# Mutations in a minibinder against a FAS1 domain-containing protein

The starting design is a 64-residue helical minibinder that rests its second helix against a FAS1 domain-containing protein, with support from its first helix. All structures and binding changes described here come from computation, not experiment.

Target sequence: MTYVGPFTQATLMYEPDEASPKGEVATPGTILDYVAKNLPHFLPIIKKAGQLPFYNATERRYTLFVPKRLPPDFPMLDPNTAIRILKMSTVPGVITTGMLSNNQIVYPLDHPKNNLGITKYNDGEIRVRDHTLIEGDIMCKNGIIHLLDGVLWPTY

Starting design: DEDEEEDEELLEEYKEPARNANPASALNLLALAKAKAEEGENPKVYAVIYREIKKLAKELFGIQ

The two are predicted to dock like this:
Amino acid sequence: MTYVGPFTQATLMYEPDEASPKGEVATPGTILDYVAKNLPHFLPIIKKAGQLPFYNATERRYTLFVPKRLPPDFPMLDPNTAIRILKMSTVPGVITTGMLSNNQIVYPLDHPKNNLGITKYNDGEIRVRDHTLIEGDIMCKNGIIHLLDGVLWPTY
Amino acid sequence: DEDEEEDEELLEEYKEPARNANPASALNLLALAKAKAEEGENPKVYAVIYREIKKLAKELFGIQ
Repeated sequence: MTYVGPFTQATLMYEPDEASPKGEVATPGTILDYVAKNLPHFLPIIKKAGQLPFYNATERRYTLFVPKRLPPDFPMLDPNTAIRILKMSTVPGVITTGMLSNNQIVYPLDHPKNNLGITKYNDGEIRVRDHTLIEGDIMCKNGIIHLLDGVLWPTY
Repeated sequence: DEDEEEDEELLEEYKEPARNANPASALNLLALAKAKAEEGENPKVYAVIYREIKKLAKELFGIQ
């Protein structure tokens, strides 16, 4: 069982519209490093939520389900909505694609009602809610990344 | 007491899915409850939730 630091009081100490007070620099091999290099459209969501340090920390491991691309009309987010998207996208512990089963329910950092239904087909295709897993099992120092074809929005 | 009613409803929101979970989902719920207990907002409530989910996971799936 792996603990992943949730969006704690440290989040409340960072103004959501500000960069990290430390001018956070991605540590090579972390989830933050991967996102900064490969998912530049998603990085602003992490920044808006004040969560750069969370994805850079190596004390814990977590699973990030993240869109490879954002739609062209993706809205400007307020900080609370950015936090909710991150909570929907982040699961404590490392979940590989091999660990997923058809009809499994995955519970992200959000409330249990905002869960992620898994569909796994005979050919190995995986869907997370209504989104296809495009590329999975991207290993990082502090967890694992799975790329989806869409954004995980909170339902509740 | 309204706070106790909210605590019991929150506990059930974790217990109900844990009762119906497979081993992987049960471990996921345990990790989630632990993360929330360490979050600092309602640590005593989530410590109870963690303990109850751990008990259920052990009873249902043999998970420690």

On helix 2, S25 and N28 hydrogen-bond to the backbone of target I105 and Y107, while L29, A31 and L32 pack on a surface formed by target P92, Y107, L109 and P112. Helix 1 reaches target Y107 and H111 to K113. Each variant is compared with the reference, the best design up to that point.

## E13→R and P17→S

In helix 1, E13 hydrogen-bonds to target H111 and forms a salt bridge with target K113, and P17 lies against target Y107. The variant is predicted to bind far more weakly and has no reliable pose. Arginine beside a lysine may turn attraction into repulsion, although the loss of the proline could also matter.

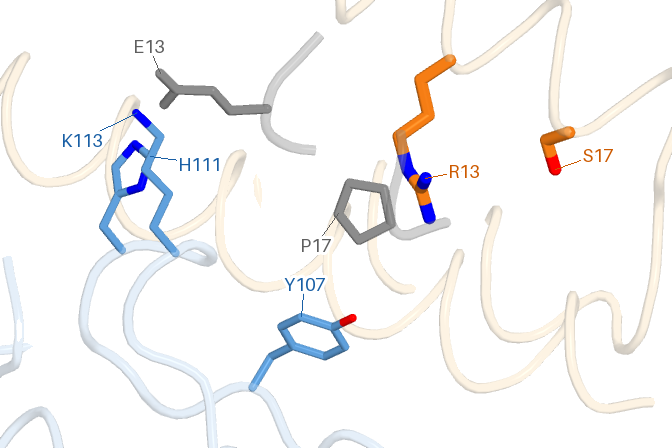
E13→R and P17→S are overlaid on the reference pose near target Y107, H111 and K113, with old side chains gray, new ones orange and target residues blue. Only one of the repeated predictions is pictured each time, with dashes for its possible hydrogen bonds; the text counts only contacts that most of the models share.

## N28→S

N28, in helix 2, packs against target Y107 and hydrogen-bonds to its backbone. Serine comes out far ahead in the prediction, and this variant becomes the reference.

S28 keeps the hydrogen bond, and the binder shifts. A24, S25 and L32 gain packing on target Q104, I105 and Y107, respectively, while the E13 salt bridge and the P17 contact disappear. The shorter side chain probably lets the helix settle closer to the target strand.

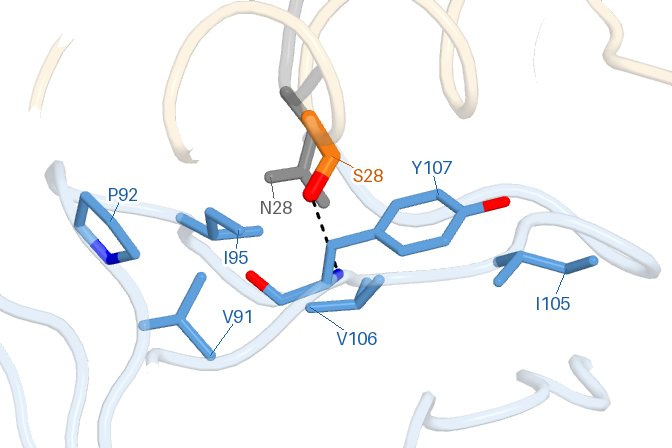
N28→S is shown with target P92, I105, V106 and Y107.

## S25→H and E39→N

S25 bonds to the backbone of target I105. At the far end of helix 2, E39 now packs on target L12, forms a salt bridge with target R60 and hydrogen-bonds to target Y62. Predicted binding is much weaker, and no pose is well defined. Histidine may be too bulky so near the strand, and asparagine lacks the charge that paired with R60, but the two effects cannot be separated.

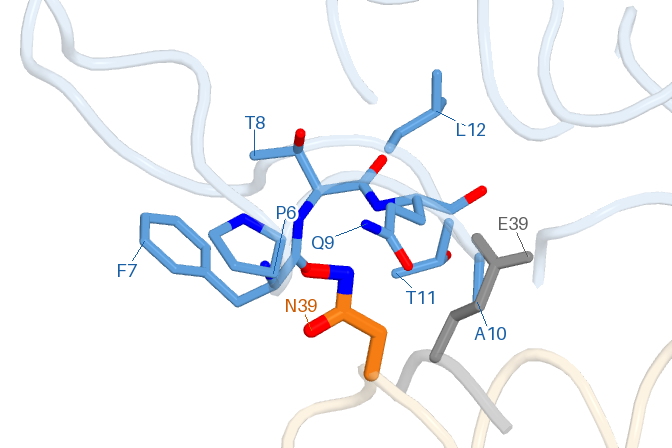
E39→N is shown beside the target segment from P6 to L12.

## Y14→L, A24→F and L32→N

Y14 in helix 1 touches target P112. In helix 2, A24 touches target Q104, and L32 covers target Y107, L109 and P112. This combination falls far behind in the prediction.

The pose moves: L14 still meets P112, F24 meets target M99, and E13 loses target H111. N32 bonds to the backbone of target P108 and D110 but gives up L109. The new hydrogen bonds may be poor compensation for nonpolar packing, though any of the three mutations could contribute.

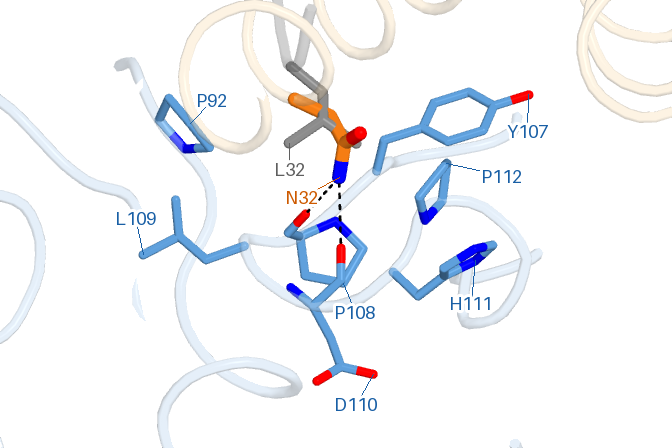
L32→N is shown with target P92 and residues Y107 to P112.

## A24→F

Here only A24, which packs on target Q104, is replaced. The variant is predicted to bind much more weakly. F24 still touches Q104, so the contacts offer no clear explanation. A large nonpolar ring may simply suit this polar site poorly.

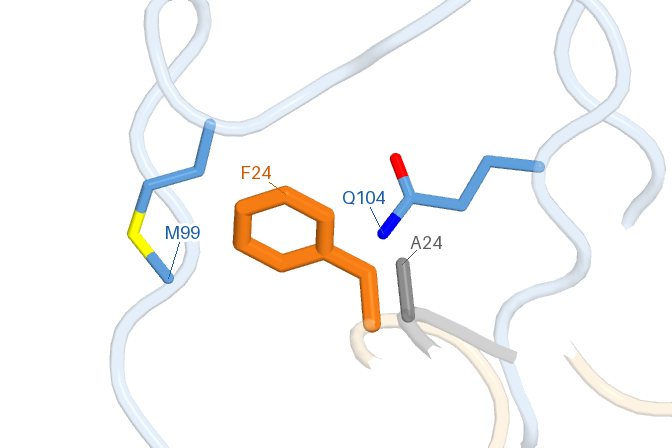
A24→F is shown with target M99 and Q104.

## L32→R

This mutation replaces the leucine that lies on target Y107, L109 and P112. Arginine comes out far behind in the prediction, with no dependable pose. Burying a charge against this largely nonpolar patch is the likely cost.

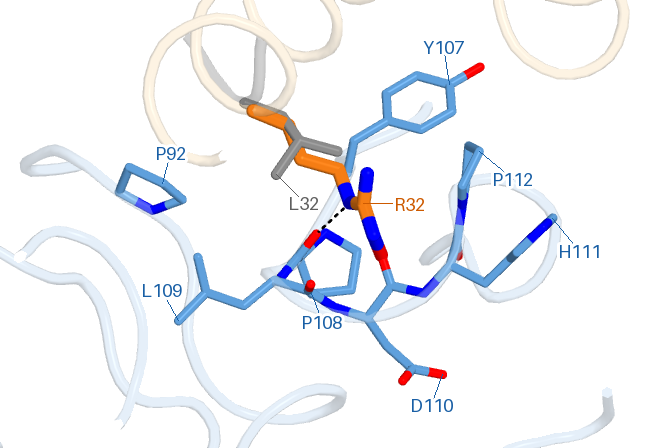
L32→R is shown with target P92 and residues Y107 to P112.

## A35→E, E38→I and E39→Y

Near the end of helix 2, A35 packs on target P92, E38 grazes target R60, and E39 engages target L12, R60 and Y62. The variant is predicted to bind more tightly, and all three mutations enter the reference.

E35 now supplies the hydrogen bond to Y62 and packs on Y62, P92 and target L109. Y39 lies against R60, and I38 has no lasting contact. The longer reach at position 35 may offset the lost salt bridge, but the gain belongs to the set as a whole.

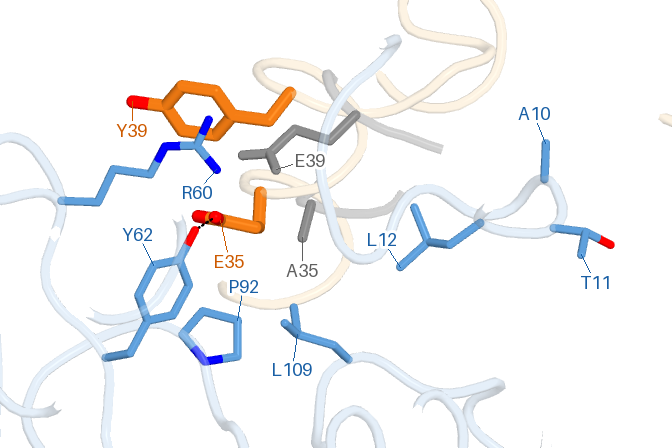
A35→E and E39→Y are shown with target L12, R60, Y62, P92 and L109.

## N22→L and G40→Q

Both positions lie in binder loops: N22 brushes target N103 and Q104, and G40 has no steady contact. The prediction puts the pair far behind and yields no trustworthy pose. Such sparse contacts do not explain the loss. Asparagine and glycine often shape helix ends, so the binder's own fold may suffer.

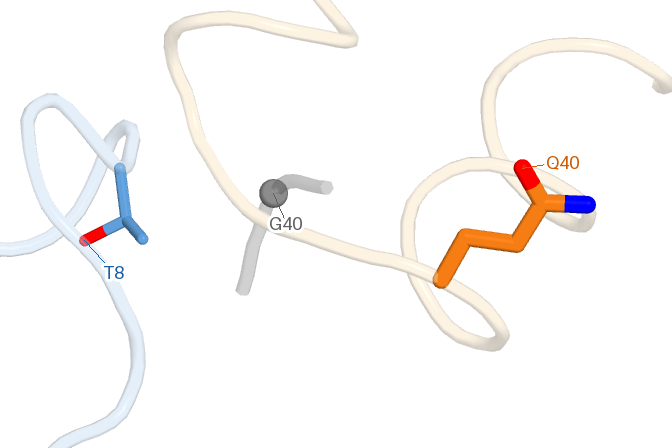
G40→Q is overlaid on the reference pose near target T8.

## A24→V and Y39→R

A24 rests on target Q104, and Y39 on target R60. Together these mutations are predicted to weaken binding. V24 keeps its contact, whereas R39 packs on target L12 instead of R60. Repulsion between the arginines is plausible, although valine, which fits helices less well than alanine, may share the cost.

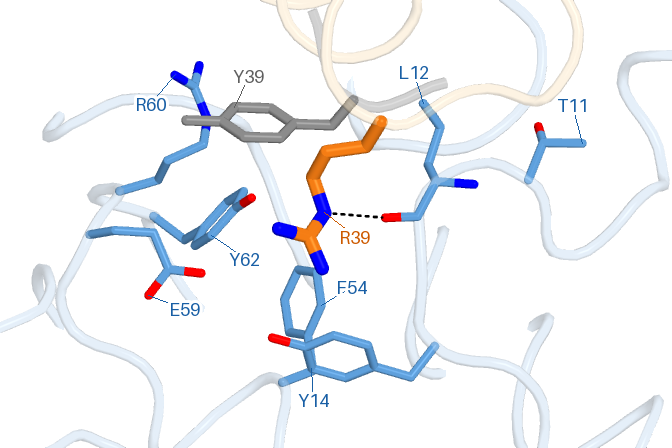
Y39→R is shown with target L12, E59, R60 and Y62.

## L32→Q and G40→S

L32 sits on target Y107, L109 and P112, while G40 lies in the loop after helix 2 without a regular partner. Much weaker binding is predicted, and the pose is uncertain. A polar amide on the nonpolar patch could account for this, as could losing the flexible glycine.

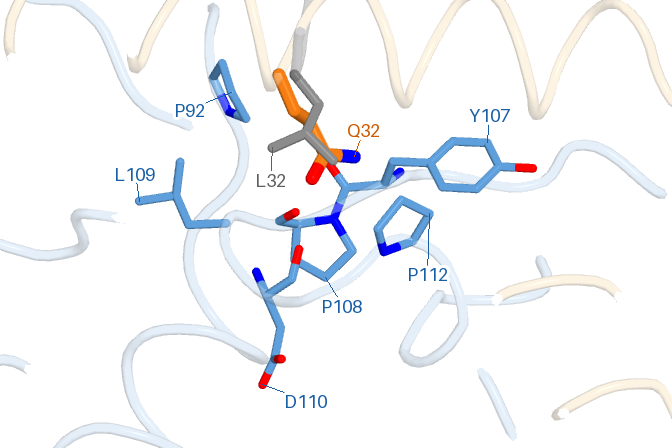
L32→Q is overlaid on the reference pose near target Y107, L109 and P112.

## A24→Y, L29→N and E41→R

In helix 2, A24 touches target Q104 and L29 packs on target Y107; in the following loop, E41 just reaches target T8. The variant trails far behind in the prediction and finds no convincing pose. Tyrosine may repeat the difficulty of phenylalanine at position 24, and asparagine offers Y107 less nonpolar surface, but no mutation is isolated.

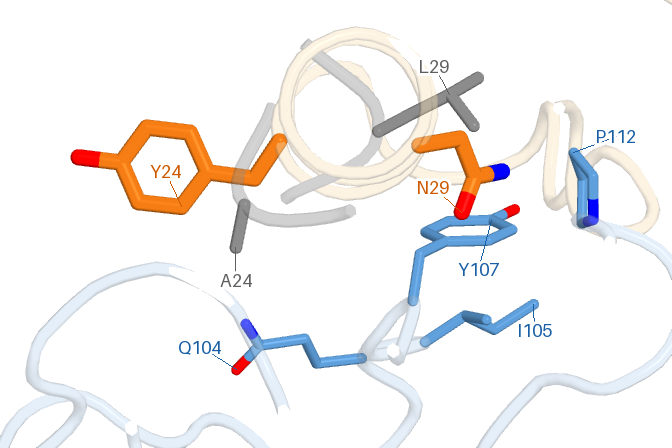
A24→Y and L29→N are overlaid on the reference pose near target Q104, I105, Y107 and P112.

## A24→V, A31→M and E35→H

A24 contacts target Q104, A31 lightly touches target P92, and E35 bonds to target Y62 while packing on P92 and L109. This variant is predicted to bind far more weakly. Yet V24 and H35 keep the same partners, and M31 packs on P92. The contacts do not account for the outcome, though three larger side chains on one face may crowd it.

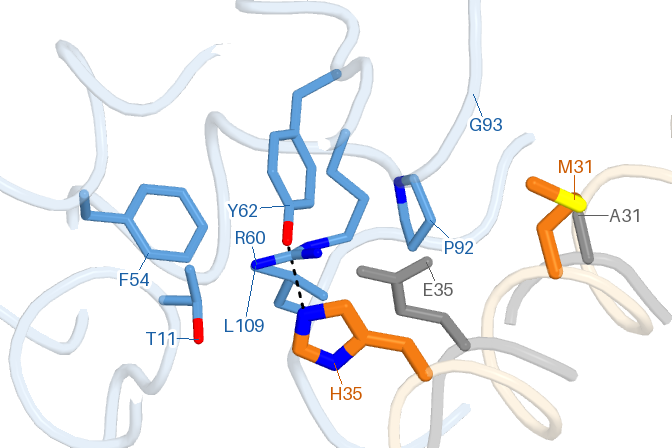
A31→M and E35→H are shown with target R60, Y62, P92 and L109.

## A24→Q and A57→V

A24 packs on target Q104, whereas A57 in helix 3 has no persistent target contact. Predicted binding is essentially unchanged, so the reference stays. Q24 keeps the packing and adds hydrogen bonds to target S101 and the backbone of target M99, while V57 remains out of contact. Position 24 thus seems to accept a longer side chain if it is flexible and polar.

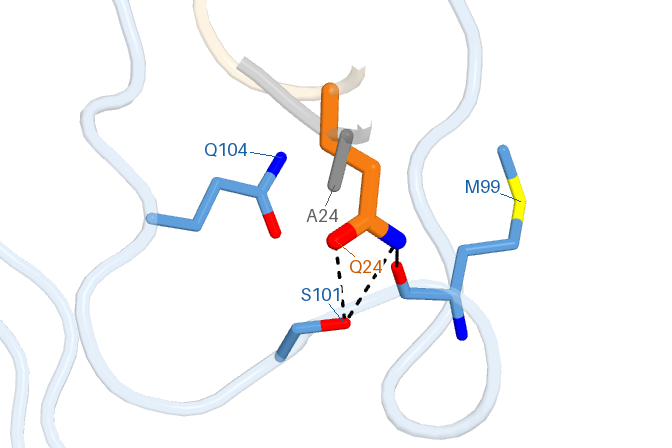
A24→Q is shown with target M99, S101 and Q104.

## L32→H and K36→G

L32 covers target Y107, L109 and P112, and K36, one turn along, skims target L109 and D110. The pair comes out behind in the prediction. H32 bonds to the backbone of target P108 but loses L109, as asparagine did, and G36 only grazes target F7. Poorer packing is a likely cause, and glycine may also loosen the helix.

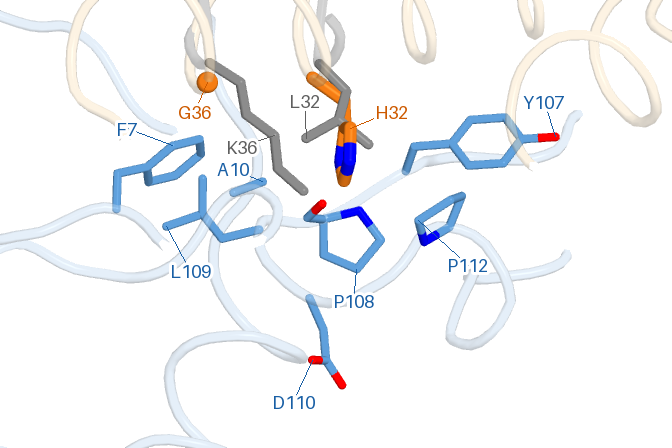
L32→H and K36→G are shown with target F7, Y107, P108, L109 and D110.

## L32→M

This mutation keeps a nonpolar side chain at the position facing target Y107, L109 and P112. Methionine is predicted to bind more weakly than leucine. It retains Y107 and P112 but loses L109, while K36 gains a bond to the backbone of target D110. Leucine's branched shape appears to matter along with its hydrophobicity.

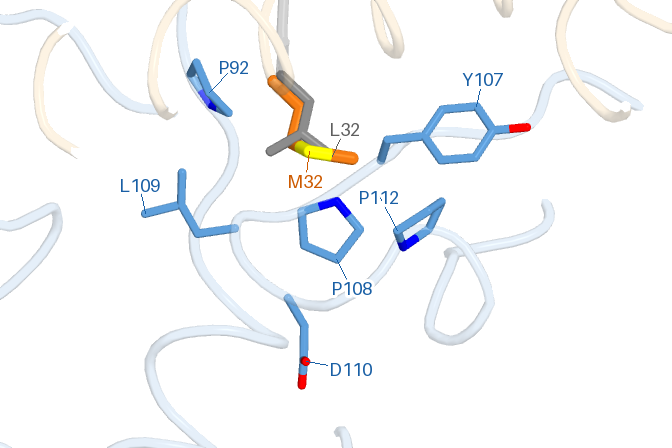
L32→M is shown with target P92, Y107, L109 and P112.

## A21→S and A57→I

Neither A21, in the loop before helix 2, nor A57, in helix 3, holds a steady contact with the target. The variant comes out ahead in the prediction and becomes the reference. The new residues make no steady contact either, so any benefit is presumably indirect, perhaps through the binder's fold.

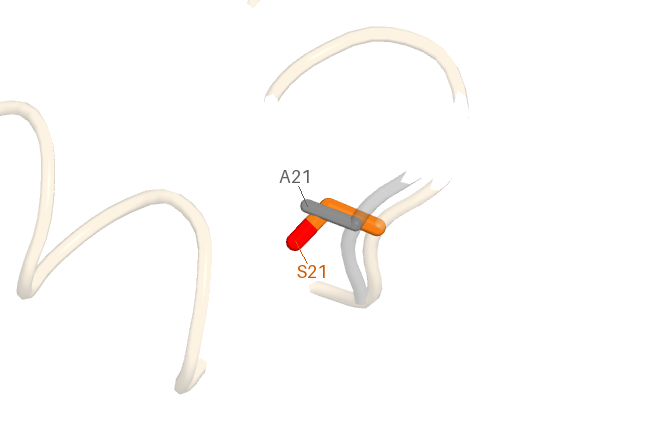
A21→S is shown with no target residue close enough to be drawn.

## The resulting design

The best design overall carries A21→S, N28→S, A35→E, E38→I, E39→Y and A57→I. It has a confidently modelled interface and is predicted to bind far more tightly than the starting design.

Final sequence: DEDEEEDEELLEEYKEPARNSNPASALSLLALAKEKAIYGENPKVYAVIYREIKKLIKELFGIQ

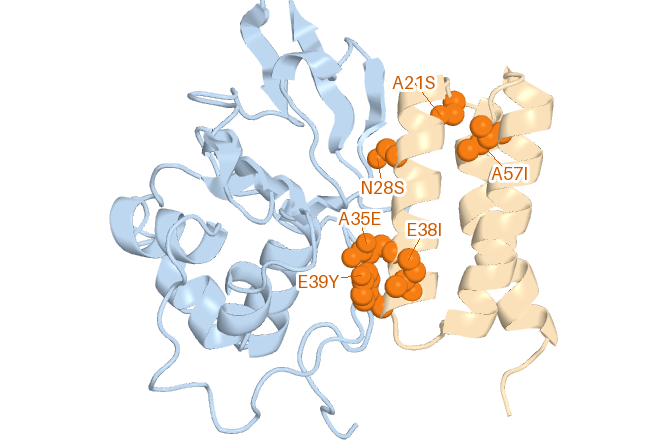
The final complex shows the target in pale blue, the binder in pale orange and the side chains that differ from the start as orange spheres.

## What the predictions favor

Helix 2 carries most of the interface. The predictions favor small hydrogen-bonding residues against the target backbone, with S25 at target I105 and especially S28 at target Y107. The nonpolar patch of target Y107, L109 and P112 suits leucines at positions 29 and 32. The evidence is strongest at 32, where every variant with a replacement falls behind.

Further along, the favored combination has E35 bonding to target Y62 and Y39 packing on target R60. Binder E13 and Y14 support the interface at target H111 and P112, and position 24 accepts alanine or glutamine.

The predictions argue against an aromatic ring at 24 and charge or polarity at 32. Less certainly, since these were changed only in combination, they discourage arginine at 13 or 39, bulk at 25 or 31, and replacement of the loop residues N22 and G40.